# Substitutions in a nanobody against a Campylobacteraceae cell division protein

Target, the cell division protein: MNQNEINDLMYEVSVLLEAVLYFAGVDKKYLRKAAEVYVEMIDEALDDKDLKGVDEVIEVVKFLKADHPEFFKK

Starting binder, a nanobody (VHH): EVQLVESGGGVVQPGGSLRLSCAASGFTSSTYKMYWYRQAAGIERELIASITSSGHTKYVDSVKGRFTISRDNSENTMYLQMNSLRAEDTGLYYCARIILSTTIDGRPVYIIQLYWGQGTLVTVSS

Folding the sequences together gives this model.
Amino acid sequence: MNQNEINDLMYEVSVLLEAVLYFAGVDKKYLRKAAEVYVEMIDEALDDKDLKGVDEVIEVVKFLKADHPEFFKK
Amino acid sequence: EVQLVESGGGVVQPGGSLRLSCAASGFTSSTYKMYWYRQAAGIERELIASITSSGHTKYVDSVKGRFTISRDNSENTMYLQMNSLRAEDTGLYYCARIILSTTIDGRPVYIIQLYWGQGTLVTVSS
């Protein structure tokens, strides 16, 4: 896989993460910041939890909402 | 200029304690998750603990209950309190910090890279 293909995949994954956060209730003005915090906290959010696949993403989003309610629409 | 400086290593008997420090300076990112890694002779570096910017922590099983990671954001310093030390804890201890990239070619991305300190040596021996 060349560098252009890698960059395209990283972009696609990144905008999908933002879309997940948007539909989970993150205010659009916080989407970039929420995505940053999401990737920072994955390991800590999932610590000692035996989760796989989509359940990992769901759990990190729940953890993010509990820890940063200010990112979410009221 | 970014810089990570570890200190507090030394020689200690089994069952003893040490407190490591990692002073960070020059970083401009708002995301600053930090880590402790260690490396014994002939082995790859292993992650032992991490702490997020908001204070969430994670430990590997071999150090849980014995080691405590903490940070003082006002001093940009991270600590590792190591209690009940064992011979297998001997090694070079590194701190590391996130560098988060959020744009490539004008498009959003979320890429984590690590900046490494120089290491501080811990020797646990009778």

The site was largely helical and acidic. The binder's CDR3 loop covered target M10, Y11 and V39 and their polar neighbours, while CDR1 and CDR2 met target E40, D43, E44 and D47. Numbering is sequential along each chain and follows no antibody scheme. All structures and binding effects described here were computed, not measured.

Each trial was compared with the parent sequence, the best design up to that point.

## 1. V109F

V109F in CDR3 ranked lower and was dropped. Valine had rested against target M10, whereas the variant could not be placed reliably. The aromatic ring may have been too bulky.

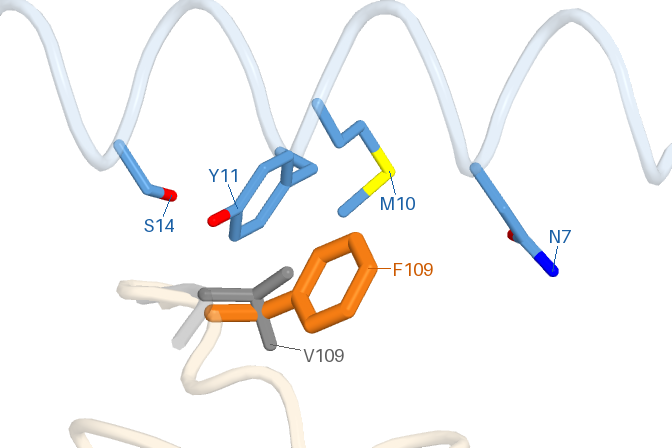
V109F near target M10 and Y11, with the old side chain gray, the new one orange and target residues blue. Only one of the repeated predictions is pictured each time, with dashes for its possible hydrogen bonds; the text counts only contacts that most of the models share.

## 2. P108R

P108R in CDR3 improved predicted binding and entered the parent sequence. Proline had touched target Y11; arginine instead lay near the like-charged target R32, and binder I111 lost contact with target M10. These contacts did not explain the gain.

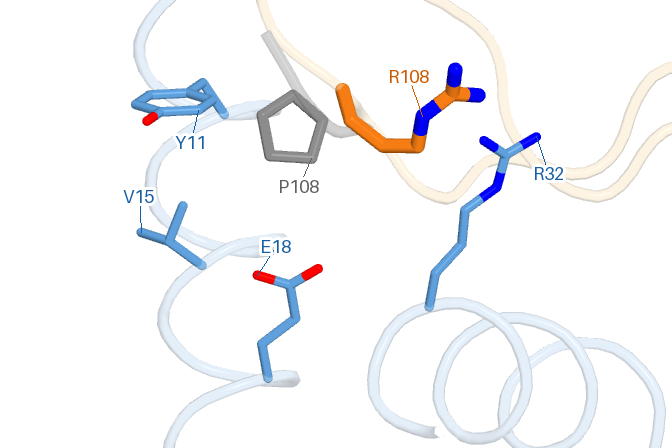
P108R with target Y11, E18 and R32.

## 3. V109L

With V109L, the design ranked far lower and was discarded. Valine had fitted against target M10 and Y11, but leucine gave no dependable pose. As with phenylalanine, this suggested limited room.

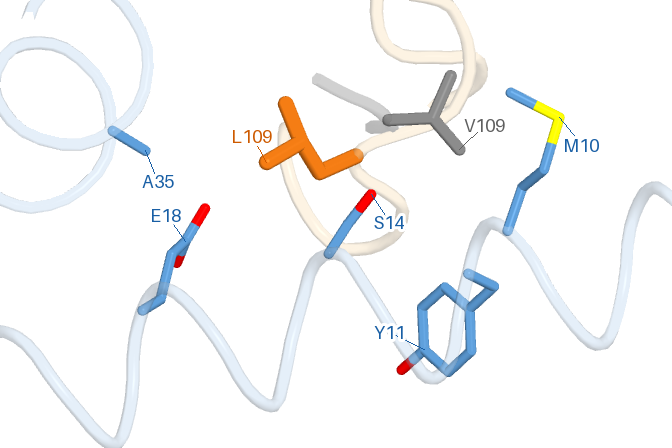
V109L with target M10, Y11 and S14.

## 4. Y110V

Y110V in CDR3 greatly reduced predicted binding and was rejected. Tyrosine had contacted target S14, E18, R32, A35 and E36. Valine kept a backbone hydrogen bond to target S14 and added contact with target V39, but lost tyrosine's hydrogen bond to target E18. It was probably too short to span the site.

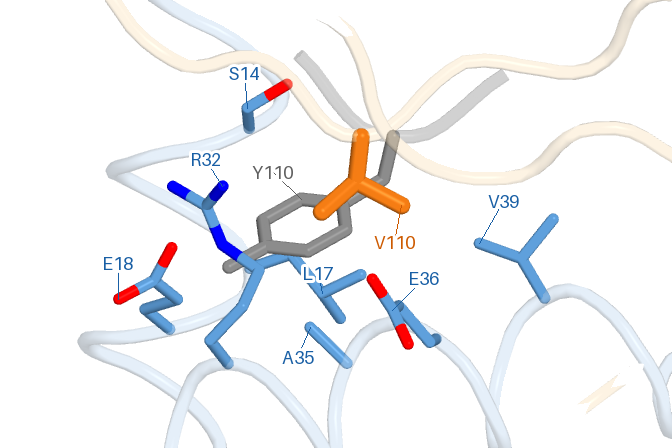
Y110V with target S14, E18, R32 and V39.

## 5. Y110K

Y110K ranked far lower, so tyrosine stayed. No reliable pose emerged. Lysine offered length, but presumably could not replace the ring's broad packing and the hydroxyl's bond to target E18.

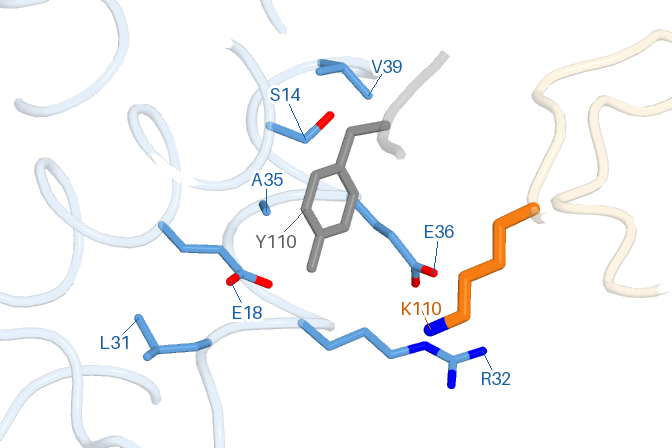
Y110K laid onto the parent's pose, with target S14, E18 and E36.

## 6. D105N

D105N in CDR3 left predicted binding essentially unchanged and was not kept. Both side chains only grazed target N7, suggesting that the charge mattered little.

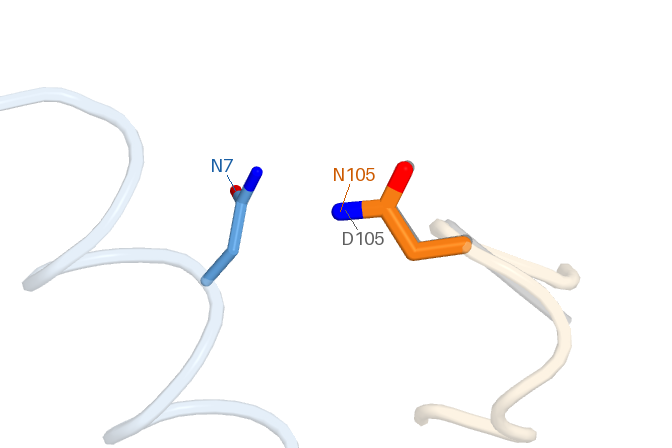
D105N with target N7.

## 7. K33T and L100P

Together, K33T in CDR1 and L100P in CDR3 ranked about level with the parent sequence, which was retained. Threonine lost lysine's salt bridge to target E44. Proline kept leucine's contacts with target E36 and E40 but not V39, while binder I111 regained target M10. Losses and gains may have balanced.

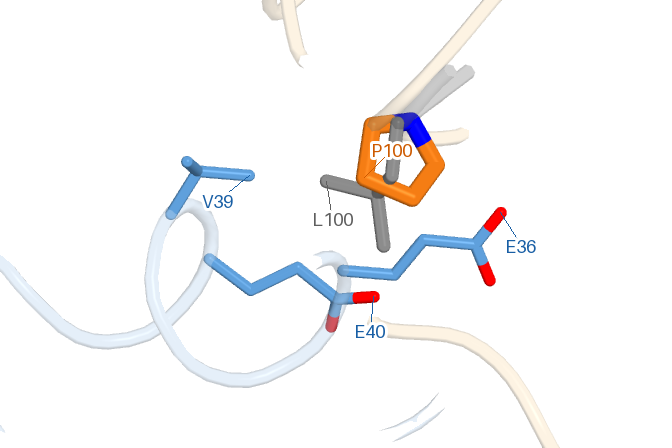
L100P with target E36, V39 and E40.

## 8. K33H and D105T

Combining K33H with D105T sharply reduced predicted binding, and neither was kept. The variant's placement was uncertain. Losing lysine's salt bridge to target E44 was a plausible cause, since histidine is mostly neutral, but the substitutions' effects could not be separated.

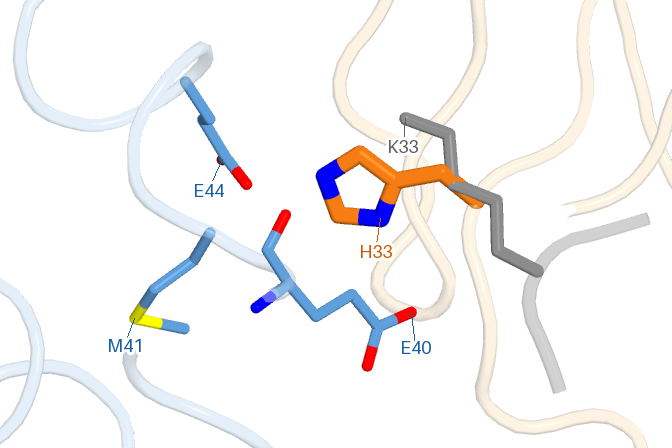
K33H with target E40, M41 and E44.

## 9. R107W

R107W in CDR3 ranked lower and was set aside. Tryptophan preserved arginine's packing against target Y11 but not its salt bridge to target D8. New contacts, from binder I104 to target M10 and binder Y110 to target L17, apparently did not compensate.

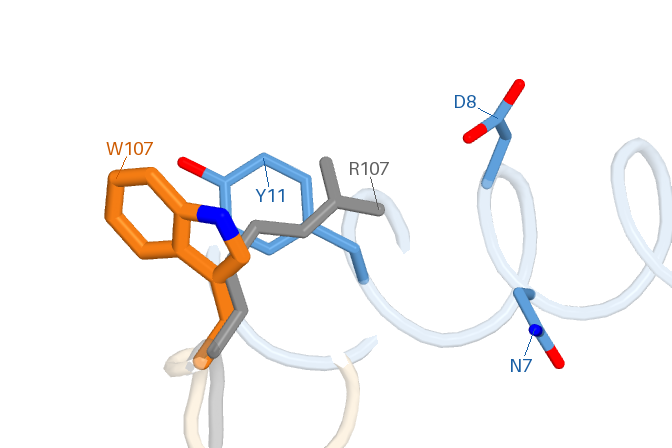
R107W with target N7, D8 and Y11.

## 10. R107D

After R107D, predicted binding was greatly reduced, and arginine remained. The complex could not be modelled with confidence. Reversing the charge probably turned attraction to target D8 into repulsion, consistent with the milder loss for neutral tryptophan.

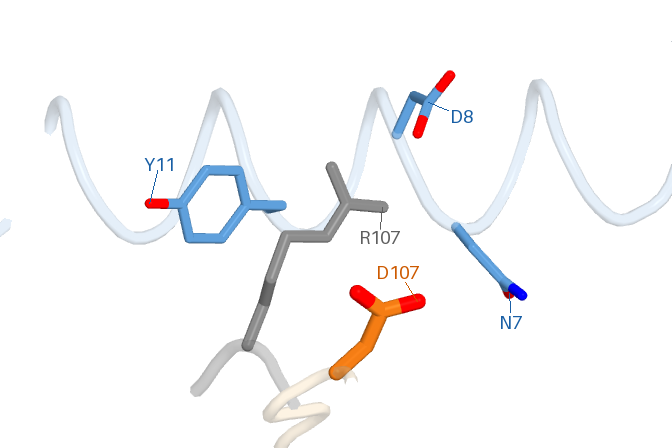
R107D laid onto the parent's pose, with target D8 and Y11.

## 11. I112P

I112P in CDR3 ranked higher and was carried forward. Proline touched target V39 as isoleucine had, but the binder shifted. Binder T31 gained contacts with target M41, E44 and F63, while binder L100 and S101 lost those with target E40 and E36, respectively. Proline's restricted backbone may have favored this new seating.

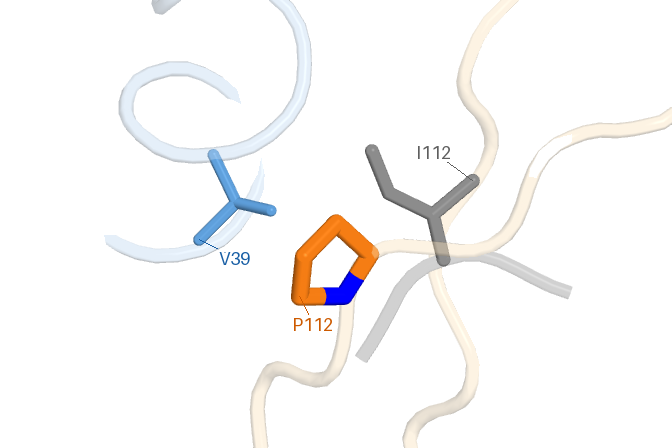
I112P with target V39.

## 12. K58T and L100A

K58T in CDR2 and L100A in CDR3 jointly improved predicted binding, and both joined the parent sequence. Threonine gave up lysine's salt bridges to target D47 and D48. Alanine kept leucine's contacts with target E36 and V39, adding packing and a backbone hydrogen bond to target E40.

Elsewhere, binder R97 formed a salt bridge with target E40 and binder K33 a backbone hydrogen bond with target E44, while binder T31 left target M41. The smaller alanine may have allowed a closer approach, although neither substitution was tested alone.

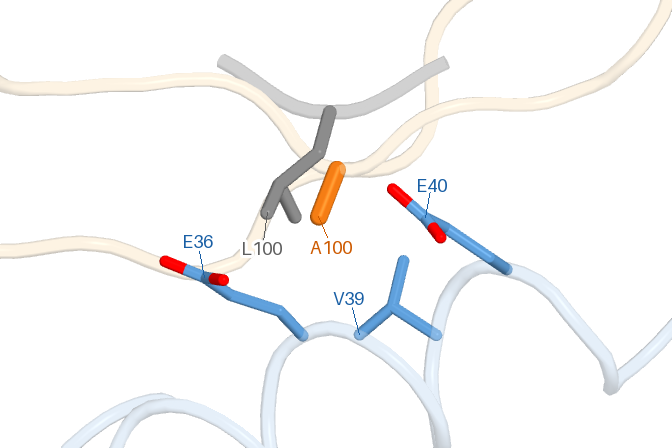
L100A with target E36, V39 and E40.

## 13. R97N

R97N in CDR3 ranked lower and was not adopted. Arginine's salt bridge to target E40 disappeared, and the shorter, neutral asparagine found no lasting partner. The pose moved, switching binder K33's salt bridge from target D47 to E44. Charge pairing at target E40 probably helped position the binder.

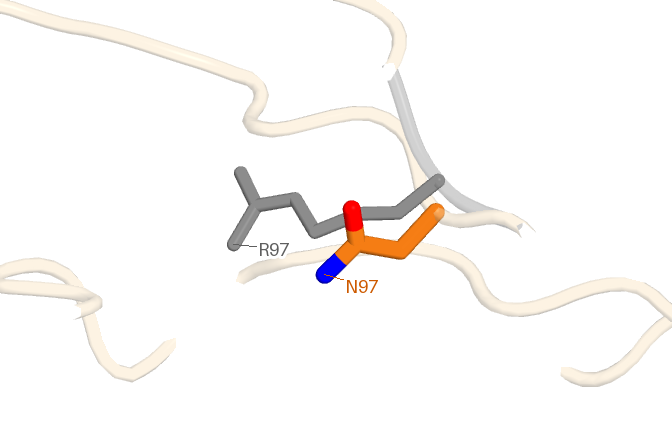
R97N, with the parent binder laid onto the new pose.

## 14. K33S and R108Y

The variant carrying K33S and R108Y ranked far lower and was discarded. Serine lost lysine's salt bridge to target D47 and only brushed target E40 and E44. Tyrosine kept contact with target R32, removed the like-charge pairing and hydrogen-bonded to target E36. The binder shifted, with its T52 leaving target E44 and D47. The contacts pointed toward the missing lysine as the cause, without isolating it.

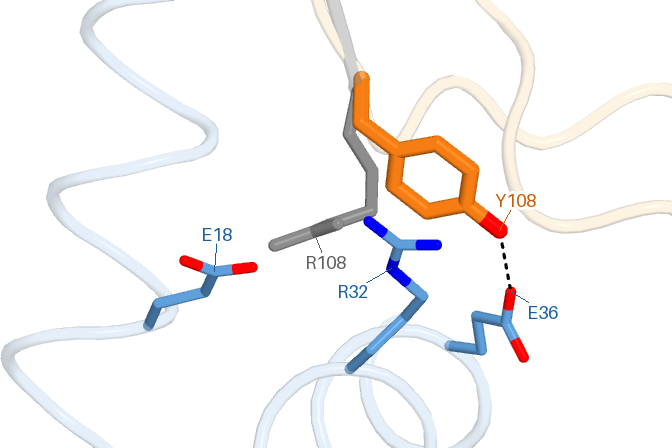
R108Y with target E18, R32 and E36.

## 15. Y32H and D105T

With Y32H in CDR1 and D105T in CDR3, predicted binding was about the same, and the parent sequence stood. Tyrosine and histidine both made only marginal contact, near target E44. Threonine lost the hydrogen bond that aspartate now made to target N7. Both positions appeared peripheral.

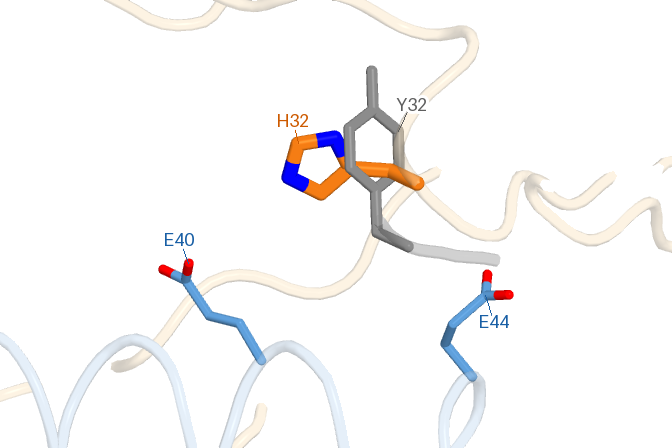
Y32H with target E40 and E44.

## 16. K33T

K33T alone greatly reduced predicted binding and was rejected. Lysine had lain against target D43 and E44 and formed a salt bridge with target D47; threonine made only a backbone hydrogen bond to target E40. As the pose shifted, binder Y35 lost its hydrogen bond to target D43, and binder T52 its packing against target E44 and D47.

A long, positive side chain appeared to anchor this acidic patch. The same substitution had been tolerated alongside L100P in trial 7, so its cost probably depended on the surrounding sequence and pose.

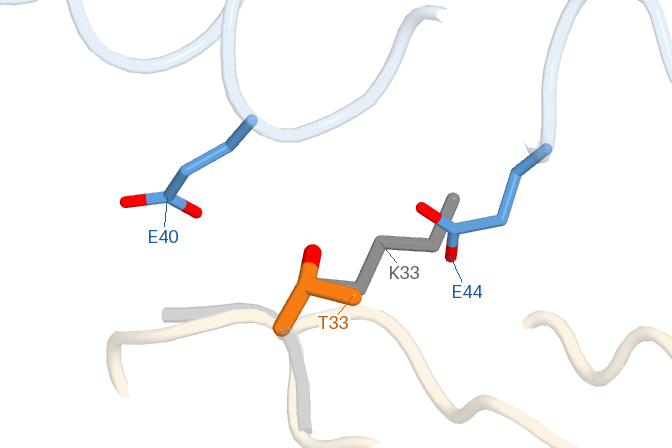
K33T, with the parent binder laid onto the new pose, beside target E40 and E44.

## The best design and what the predictions favor

The best design came from trial 12. It carried K58T, L100A, P108R and I112P, ranked far higher than the start and had a confidently predicted interface.

Final sequence: EVQLVESGGGVVQPGGSLRLSCAASGFTSSTYKMYWYRQAAGIERELIASITSSGHTTYVDSVKGRFTISRDNSENTMYLQMNSLRAEDTGLYYCARIIASTTIDGRRVYIPQLYWGQGTLVTVSS

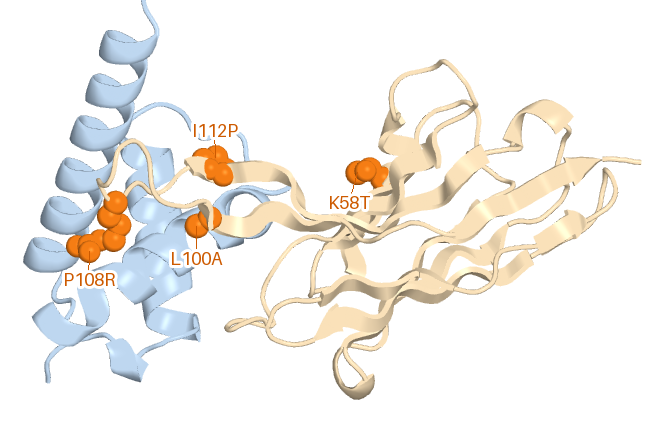
The final complex, with the target pale blue, the binder pale orange and side chains that differ from the start as orange spheres.

Against this target, the predictions favor long, positive side chains facing acidic residues: binder K33 at target D47, binder R97 at target E40 and binder R107 at target D8. Not every salt bridge is needed, since binder K58 was lost in an improved design.

Within CDR3, they favor a compact valine at 109 against target M10 and Y11, and a tyrosine at 110 that packs broadly and hydrogen-bonds to target E18. They also prefer arginine at 108, proline at 112 and, at least alongside K58T, alanine at 100. Binder positions 32 and 105 appear more tolerant. The changes to avoid are added bulk at 109, loss of the tyrosine at 110, and loss of positive charge at 33, 97 or 107.